# Tuning a nanobody against E. coli NrdI

The starting design is a nanobody that rests its CDR2 and CDR3 loops against protein NrdI from Escherichia coli O7:K1.

Target sequence: MSQLVYFSSSSENTQRFIERLGLPAVRIPLNERERIQVDEPYILIVPSYGGGGTTGAVPRQVIRFLNDEHNRALLRGVIASGNRNFGEAYGRAGDVIARKCGVPWLYRFELMGTQSDIENVRKGVTEFWQRQPQNA

Starting design: EVQLVESGGGLVQPGGSLTLSCAASGSDFEIAVMAWYRQAPGKKRELVAGINLDGNQNYADSVKGRFTISRDNAKNSVYLQMNSLRAEDTAVYYCAVYPYYYGFKGHWGQGTLVTVSS

Backbone model:
Amino acid sequence: MSQLVYFSSSSENTQRFIERLGLPAVRIPLNERERIQVDEPYILIVPSYGGGGTTGAVPRQVIRFLNDEHNRALLRGVIASGNRNFGEAYGRAGDVIARKCGVPWLYRFELMGTQSDIENVRKGVTEFWQRQPQNA
Amino acid sequence: EVQLVESGGGLVQPGGSLTLSCAASGSDFEIAVMAWYRQAPGKKRELVAGINLDGNQNYADSVKGRFTISRDNAKNSVYLQMNSLRAEDTAVYYCAVYPYYYGFKGHWGQGTLVTVSS
């Protein structure tokens, strides 16, 4: 079974993406004082903050979630959203997390994503968890 | 099509050491993450260790302090140094690689058997 963990700011763009995706997902709380732990390997879906730089790109709630060694040990990949108005650097939270945690940056999309993004992520998440050789 | 060839498996006594190697060839994409997984009989495949292009590593809790992953980017090769081996480390070990961007699919080797037994 695949697990998705996500964070969504008050803009709710990522929340709307998750709702359209139609896969089970666990939300990292917006309230910074709330903590959650997960108990299965997961893919993380997060928005990127800031103007395209690495500083401040990862939401504080996500940083706290990943600073828990238990949660970090279960991370398997990251998907990030951003805004193309920041150029080639959009979705920078994906790069930061992938580099820091040693996991692949699986996908990026803008804001709440297009229908193609939904289809690509749904298919890709399914394939990611199958762990099969390419030649079946 | 990328080809992955694992080597270095074998029979070893508890407390012993082995080094696993995996060489990737024929890749038409940049290999960003290289990882080792293992699967014991009757169990699900599990991550052992991963390493990205920057050298940042991750390890399963069960192997931290005993196993070390490393990579040689010029050879597209990844290594797993396994020390202080225990019976529960017995498994088929698989090499996997992932592209840097937009890659949900991992590419997997055929596996190499490690048996830890006295």

All structures and binding effects here are model predictions, and experiments might show something different. Numbering runs sequentially along each chain, without an antibody scheme.

Binder CDR3 lies along target W105 and L106, with Y102 and G103 making backbone hydrogen bonds to them. Binder F104 sits against target I79, L106, Y107, V121, G124 and V125. In CDR2, N52, D54 and N56 gather around target R99, near a helix end, while V33 in CDR1 touches target V103 and P104.

Each round makes swaps in the parent sequence, the best design so far. Residues belong to the binder unless marked as the target's.

## Round 1: G103I + F104R

Is G103I + F104R expected to enhance or reduce affinity?

Result: It is expected to reduce it, and the parent sequence stays. The model cannot place this variant reliably. Burying a charged arginine in the hydrophobic site of F104 is probably costly, and isoleucine may strain the backbone pairing with target L106, but their effects cannot be separated.

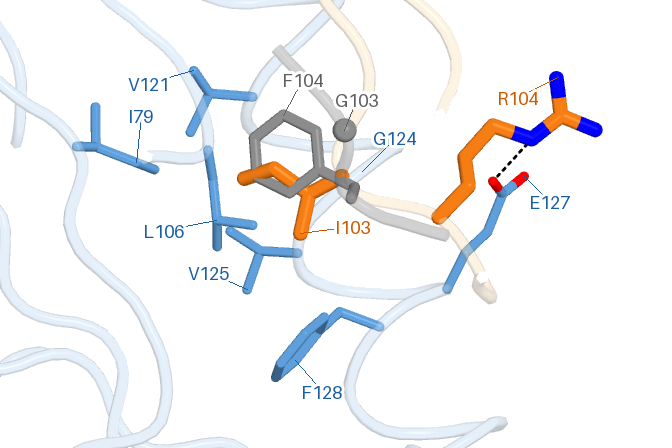
G103I + F104R, with old side chains in gray, new ones in orange, and target residues including I79, L106 and V125 in blue. Dashes in these pictures mark polar contacts in a single prediction; the description keeps to bonds found in a majority of the models.

## Round 2: L53S

Does L53S favour or disfavour binding?

Result: It is predicted to disfavour binding and is dropped. L53 has no persistent contact with the target, yet the serine variant lacks a dependable pose. The contacts do not explain this loss.

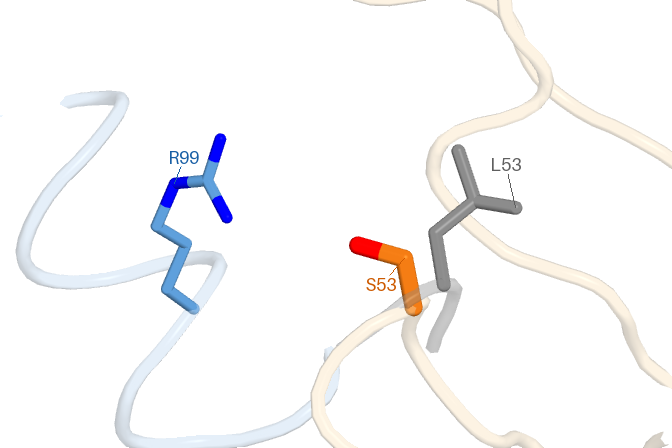
L53S near target R99.

## Round 3: Y100P + Y102D

Does the Y100P + Y102D variant lose affinity?

Result: No, it gains predicted affinity and becomes the parent sequence. Position 100 gives up a hydrogen bond to target D95 and now only grazes target W105. D102 keeps the backbone bond to target W105 but sheds the tyrosine's contacts with target Y107 and R108.

Meanwhile, Y101 reaches target R108, and G103 and F104 gain backbone bonds to target W105 and L106, respectively. Together, the swaps seem to trade side-chain contacts for closer backbone pairing.

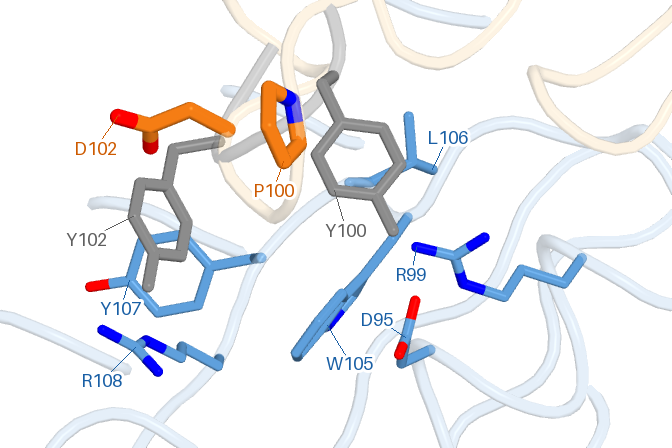
Y100P + Y102D beside target D95, W105, Y107 and R108.

## Round 4: V33Y

Which binds more strongly, V33Y or the parent sequence?

Result: The variant appears stronger in the model and is carried forward. Tyrosine keeps the valine's contacts with target V103 and P104, and also lies against target G102 and hydrogen-bonds to its backbone. A ring with a polar tip plausibly suits this loop, which offers both nonpolar surface and accessible backbone.

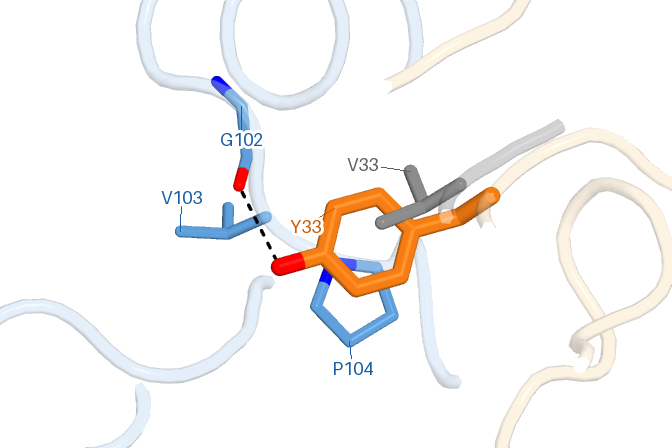
V33Y beside target G102, V103 and P104.

## Round 5: Y101G

What is the effect of Y101G on binding, in brief?

Result: Slightly negative, by prediction, so Y101 stays. The ring's packing against target W105 and R108 disappears, and the backbone bond moves from target Y107 to W105. New framework contacts with target Q132 and N135 may soften the loss.

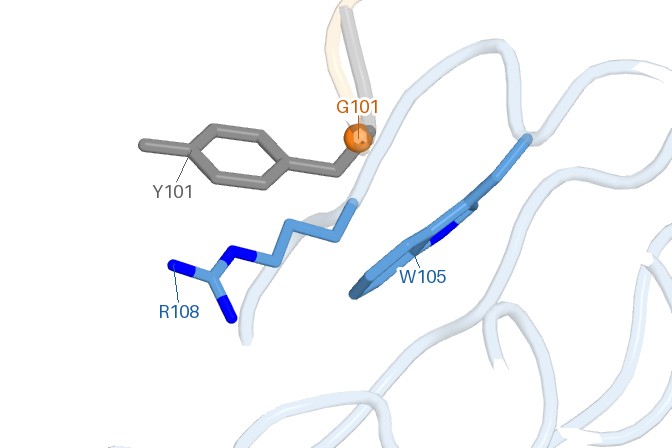
Y101G beside target W105 and R108.

## Round 6: Y101I + F104H

Should Y101I + F104H enhance or reduce affinity?

Result: It is expected to reduce it greatly, and neither swap is kept. No trustworthy pose emerges. In the parent sequence, Y101 covers target W105 and R108, while F104 fills the patch around target I79 and V125. Since removing the Y101 side chain costs little, the more polar histidine is the likelier culprit, though it is not tested alone.

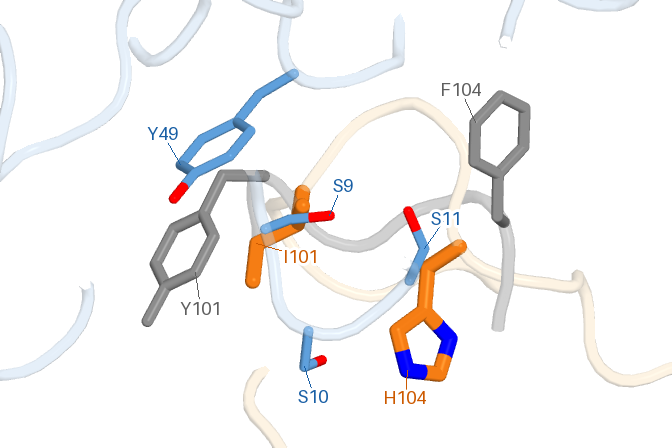
Y101I + F104H near target S9, S10, S11 and Y49, with the old binder laid onto the new pose.

## Round 7: G103Y

Is binding favoured or disfavoured by G103Y?

Result: Modelled binding is disfavoured, so glycine remains. Tyrosine adds packing against target Y107 and N120 and keeps the backbone bond to target L106, but loses the one to target W105. Farther off, Y33 and N52 lose bonds to target G102 and R99, suggesting that the added bulk shifts the whole binder.

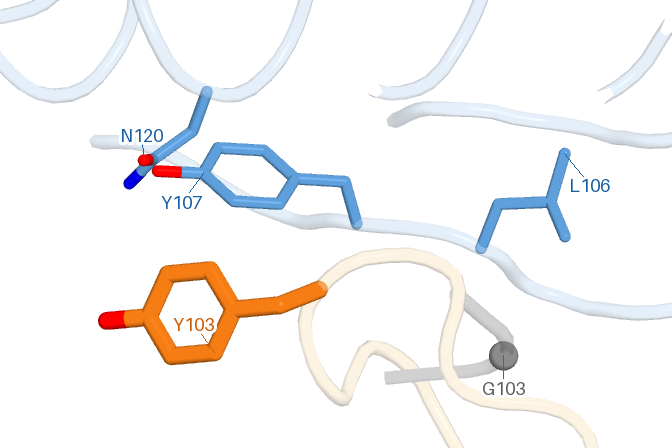
G103Y near target L106, Y107 and N120, with the old binder overlaid on the new pose.

## Round 8: Y101W

Does Y101W cost the binder affinity?

Result: No, predicted affinity is preserved, and the parent sequence stands. Like tyrosine, tryptophan rests against target W105 and R108 and bonds through its backbone to target Y107. Neither the larger ring nor new Q39 contacts with target Q132 and P133 bring an evident benefit.

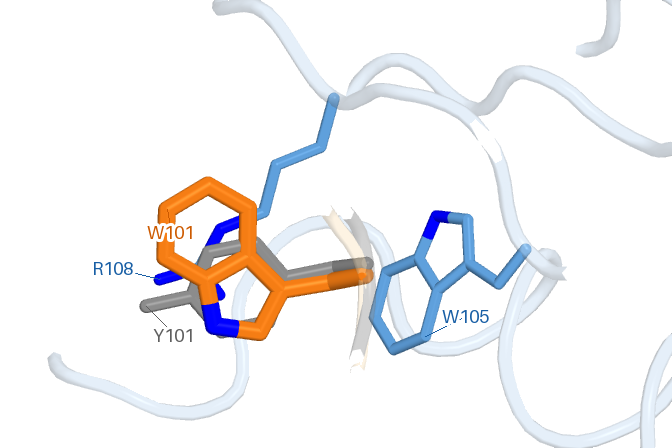
Y101W beside target W105 and R108.

## Round 9: D102Y

Between D102Y and the parent sequence, which is the stronger binder?

Result: The parent sequence is predicted to be far stronger and is retained. Restoring tyrosine recovers packing against target Y107, but its backbone bond moves from target W105 to L106. Y101 and G103 also lose backbone bonds to target Y107 and W105. This single reversal suggests that aspartate helps keep CDR3 aligned, although its only steady contact is through the backbone.

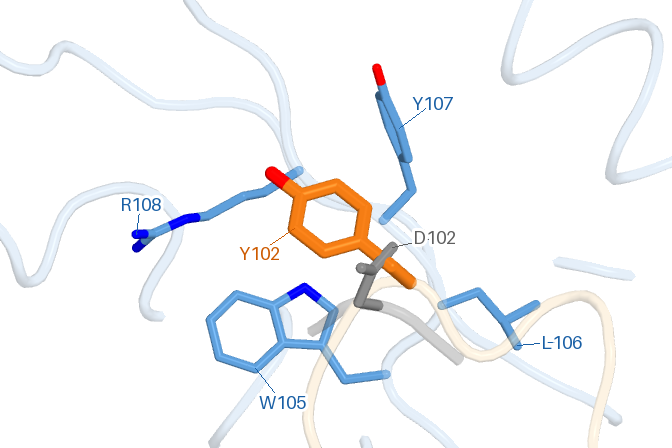
D102Y beside target W105, L106, Y107 and R108.

## Round 10: N56Y + P99T

In short, how does N56Y + P99T affect binding?

Result: The computed effect is strongly negative, and the pair is discarded. Position 56 exchanges its hydrogen bond to the backbone of target R99 for packing against target K100, C101 and G102. Position 99 only brushes target W105, before and after, while Y101 loses its backbone bond to target Y107. Either the lost CDR2 bond or a looser CDR3 without this proline could be responsible.

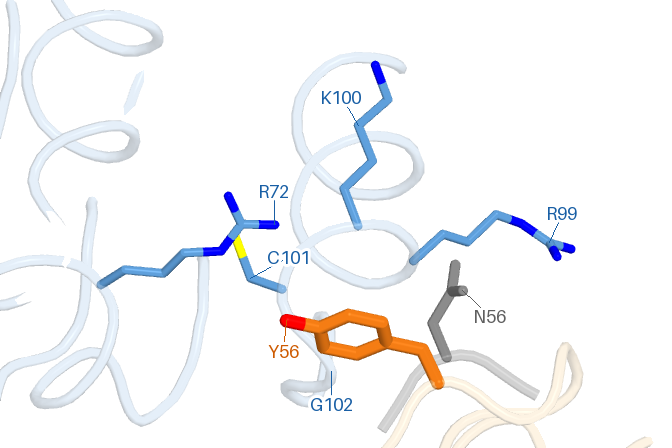
N56Y near target R99, K100, C101 and G102.

## Round 11: N56Y + F104S

Is N56Y + F104S likely to raise or lower affinity?

Result: It is expected to lower it sharply, so the parent sequence stays. The variant's placement is uncertain. Serine is too small and polar to replace a phenyl ring against target I79, L106 and V125, but the asparagine that bonds to target R99 is also gone, so both swaps may contribute.

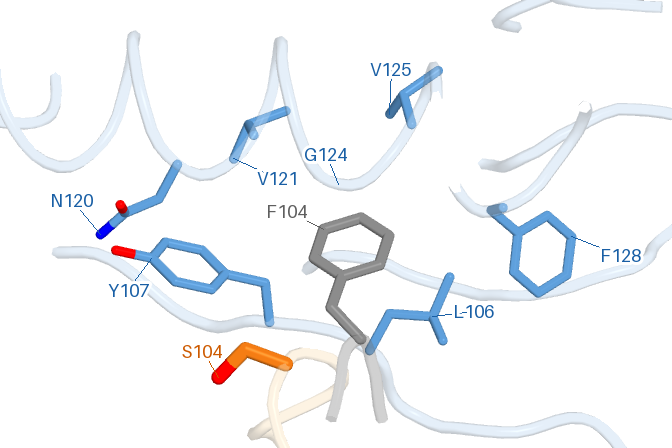
F104S near target L106, Y107, G124 and V125.

## Round 12: Y98W

Does Y98W work for or against binding?

Result: It works against predicted binding and is dropped. Tryptophan keeps the contact with target P104 and adds target F128. However, Y101 loses its hold on target Y107 and R108, and D102 its backbone bond to target W105. The larger ring may gain its contact by displacing the rest of the loop.

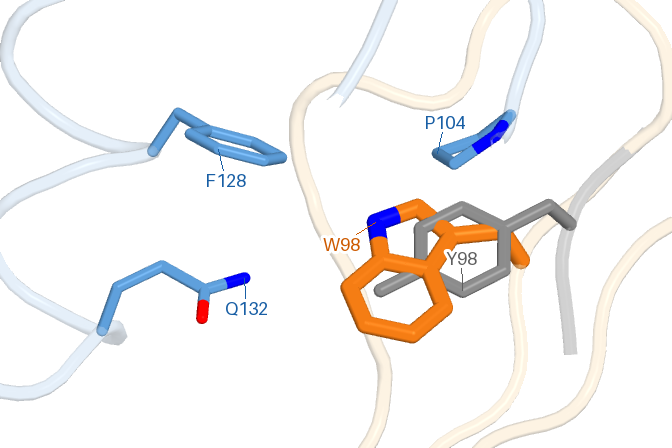
Y98W beside target P104, F128 and Q132.

## Round 13: Y98L + Y101G

Is affinity lost with Y98L + Y101G?

Result: No, computed affinity is about the same, and the parent sequence is kept. Leucine contacts target P104 as tyrosine does, so an aromatic ring seems unnecessary there. G101 again gives up side-chain packing and moves its backbone bond to target W105. New framework contacts, including Y37 against target F128, may compensate.

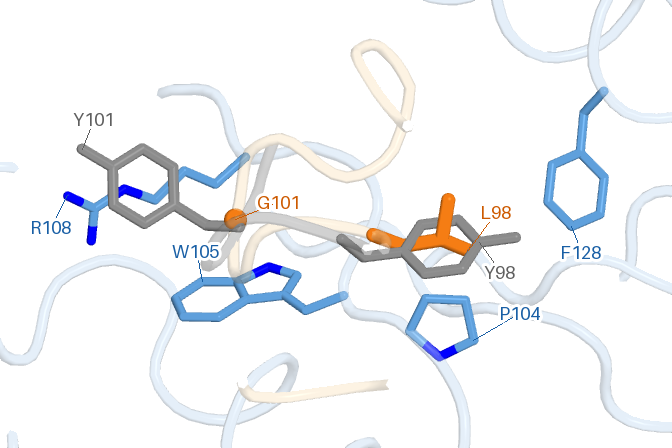
Y98L + Y101G beside target P104, W105, R108 and F128.

## Round 14: G106D

Which holds the target more tightly, G106D or the parent sequence?

Result: Neither; they look equivalent in the model, and glycine stays. Where glycine makes no lasting contact, aspartate forms a salt bridge with target R131. Such pairs often yield little at a surface, because both charges already interact well with water, and that may apply here.

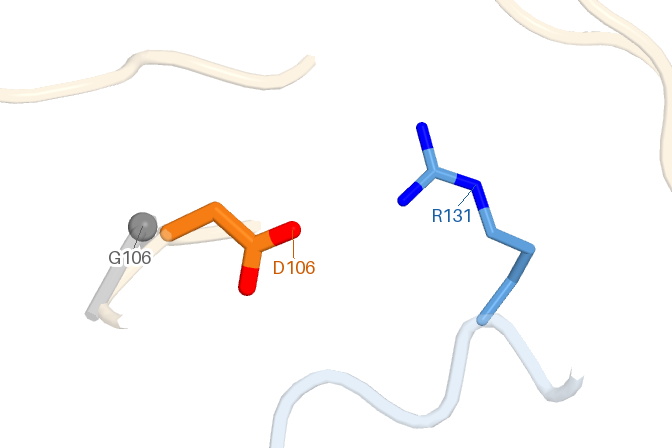
G106D beside target R131.

## Round 15: P99L

What is the effect of P99L on binding?

Result: Neutral, by prediction, and the swap is not adopted. Both residues merely skim target W105. Hydrogen bonds from Y33, N52 and Y101 are lost while the framework gains contacts with target Q132 and P133, changes that may offset each other.

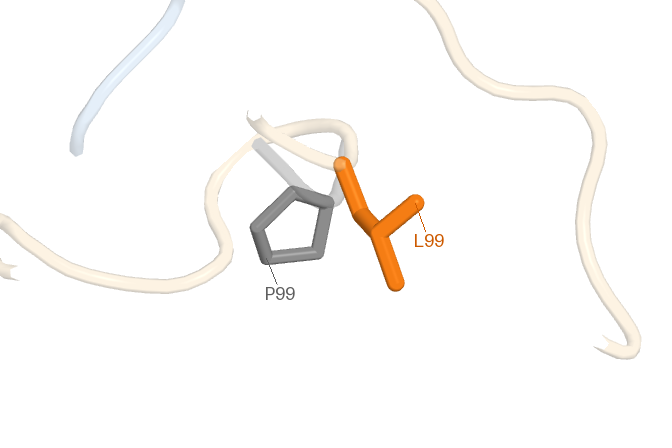
P99L, with no target residue close enough to be drawn.

## Round 16: N52S

Is N52S expected to strengthen or weaken binding?

Result: It is expected to strengthen it, and the swap joins the parent sequence. Serine loses the hydrogen bond to the backbone of target A98 but keeps both the bond and the packing at target R99. Nearby, L53 now touches target R99, N56 touches target K100, and N58 bonds to the backbone of target L75. The shorter side chain probably lets CDR2 settle closer.

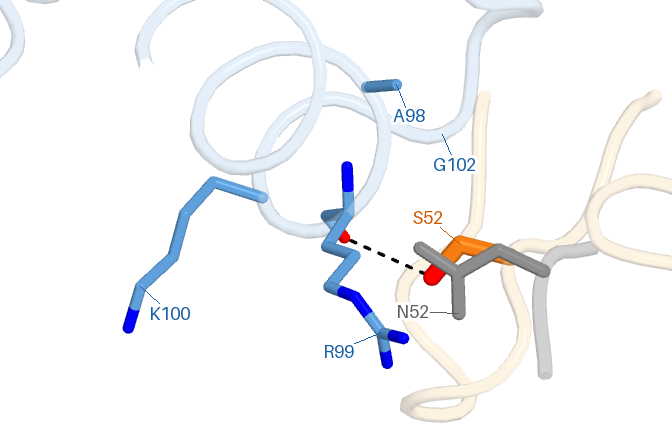
N52S beside target A98, R99, K100 and G102.

## Round 17: G103W

Does G103W help or hinder binding?

Result: It is predicted to hinder binding and is set aside. Like tyrosine here, tryptophan leans on target Y107 and keeps the backbone bond to target L106 while losing the one to target W105. Y101 also loses its backbone bond to target Y107. Full pairing seems to depend on glycine's small size or flexibility.

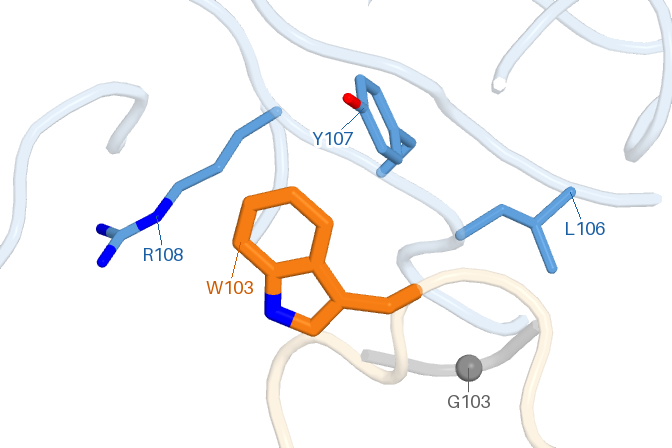
G103W near target L106, Y107 and R108, with the old binder overlaid on the new pose.

## Round 18: Y33W

Does the Y33W variant lose affinity?

Result: Yes, predicted affinity falls steeply, so tyrosine stays. Tryptophan reproduces the hydrogen bond to target G102 and the packing from target G102 to P104. D102 loses its backbone bond to target W105, which could reflect crowding, but the contacts do not explain so large a loss.

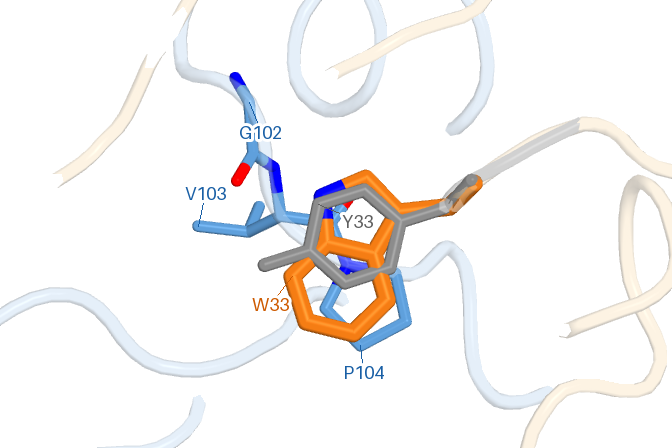
Y33W beside target G102, V103 and P104.

## What NrdI wants from a binder

The best design carries V33Y + N52S + Y100P + Y102D. It is predicted to bind far better than the starting design, with moderate confidence in its interface.

Final design: EVQLVESGGGLVQPGGSLTLSCAASGSDFEIAYMAWYRQAPGKKRELVAGISLDGNQNYADSVKGRFTISRDNAKNSVYLQMNSLRAEDTAVYYCAVYPPYDGFKGHWGQGTLVTVSS

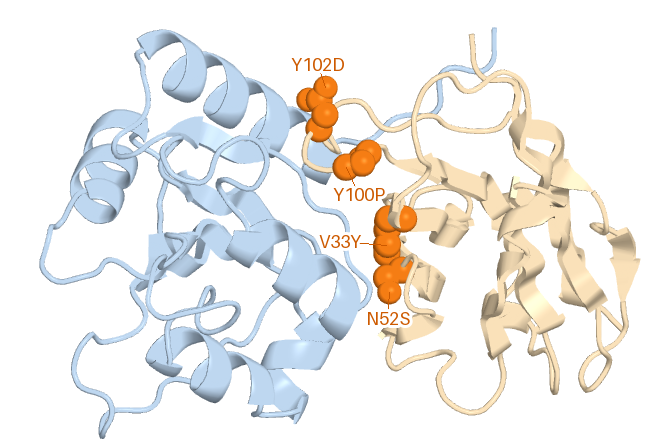
The final complex, with the target in pale blue, the binder in pale orange, and the side chains of V33Y + N52S + Y100P + Y102D as orange spheres.

The predictions favour a CDR3 whose positions 101 to 104 pair backbone to backbone with target W105 to Y107. That arrangement does best with aspartate rather than tyrosine at 102, introduced alongside P100, and with glycine at 103. Phenylalanine at 104 suits the hydrophobic patch around target I79 and V125: every variant with a polar replacement fares worse, though each carries another swap. Position 101 is more forgiving.

Outside CDR3, the predictions favour tyrosine at 33 against target G102 to P104, and a small polar serine at 52, with D54 and N56 supplying a salt bridge and a hydrogen bond at target R99. They argue against tryptophan at 33 or 98 and large rings at 102 or 103, all of which cost backbone bonds in CDR3. Extra contacts with the target's tail, from R131 onward, bring no clear predicted gain.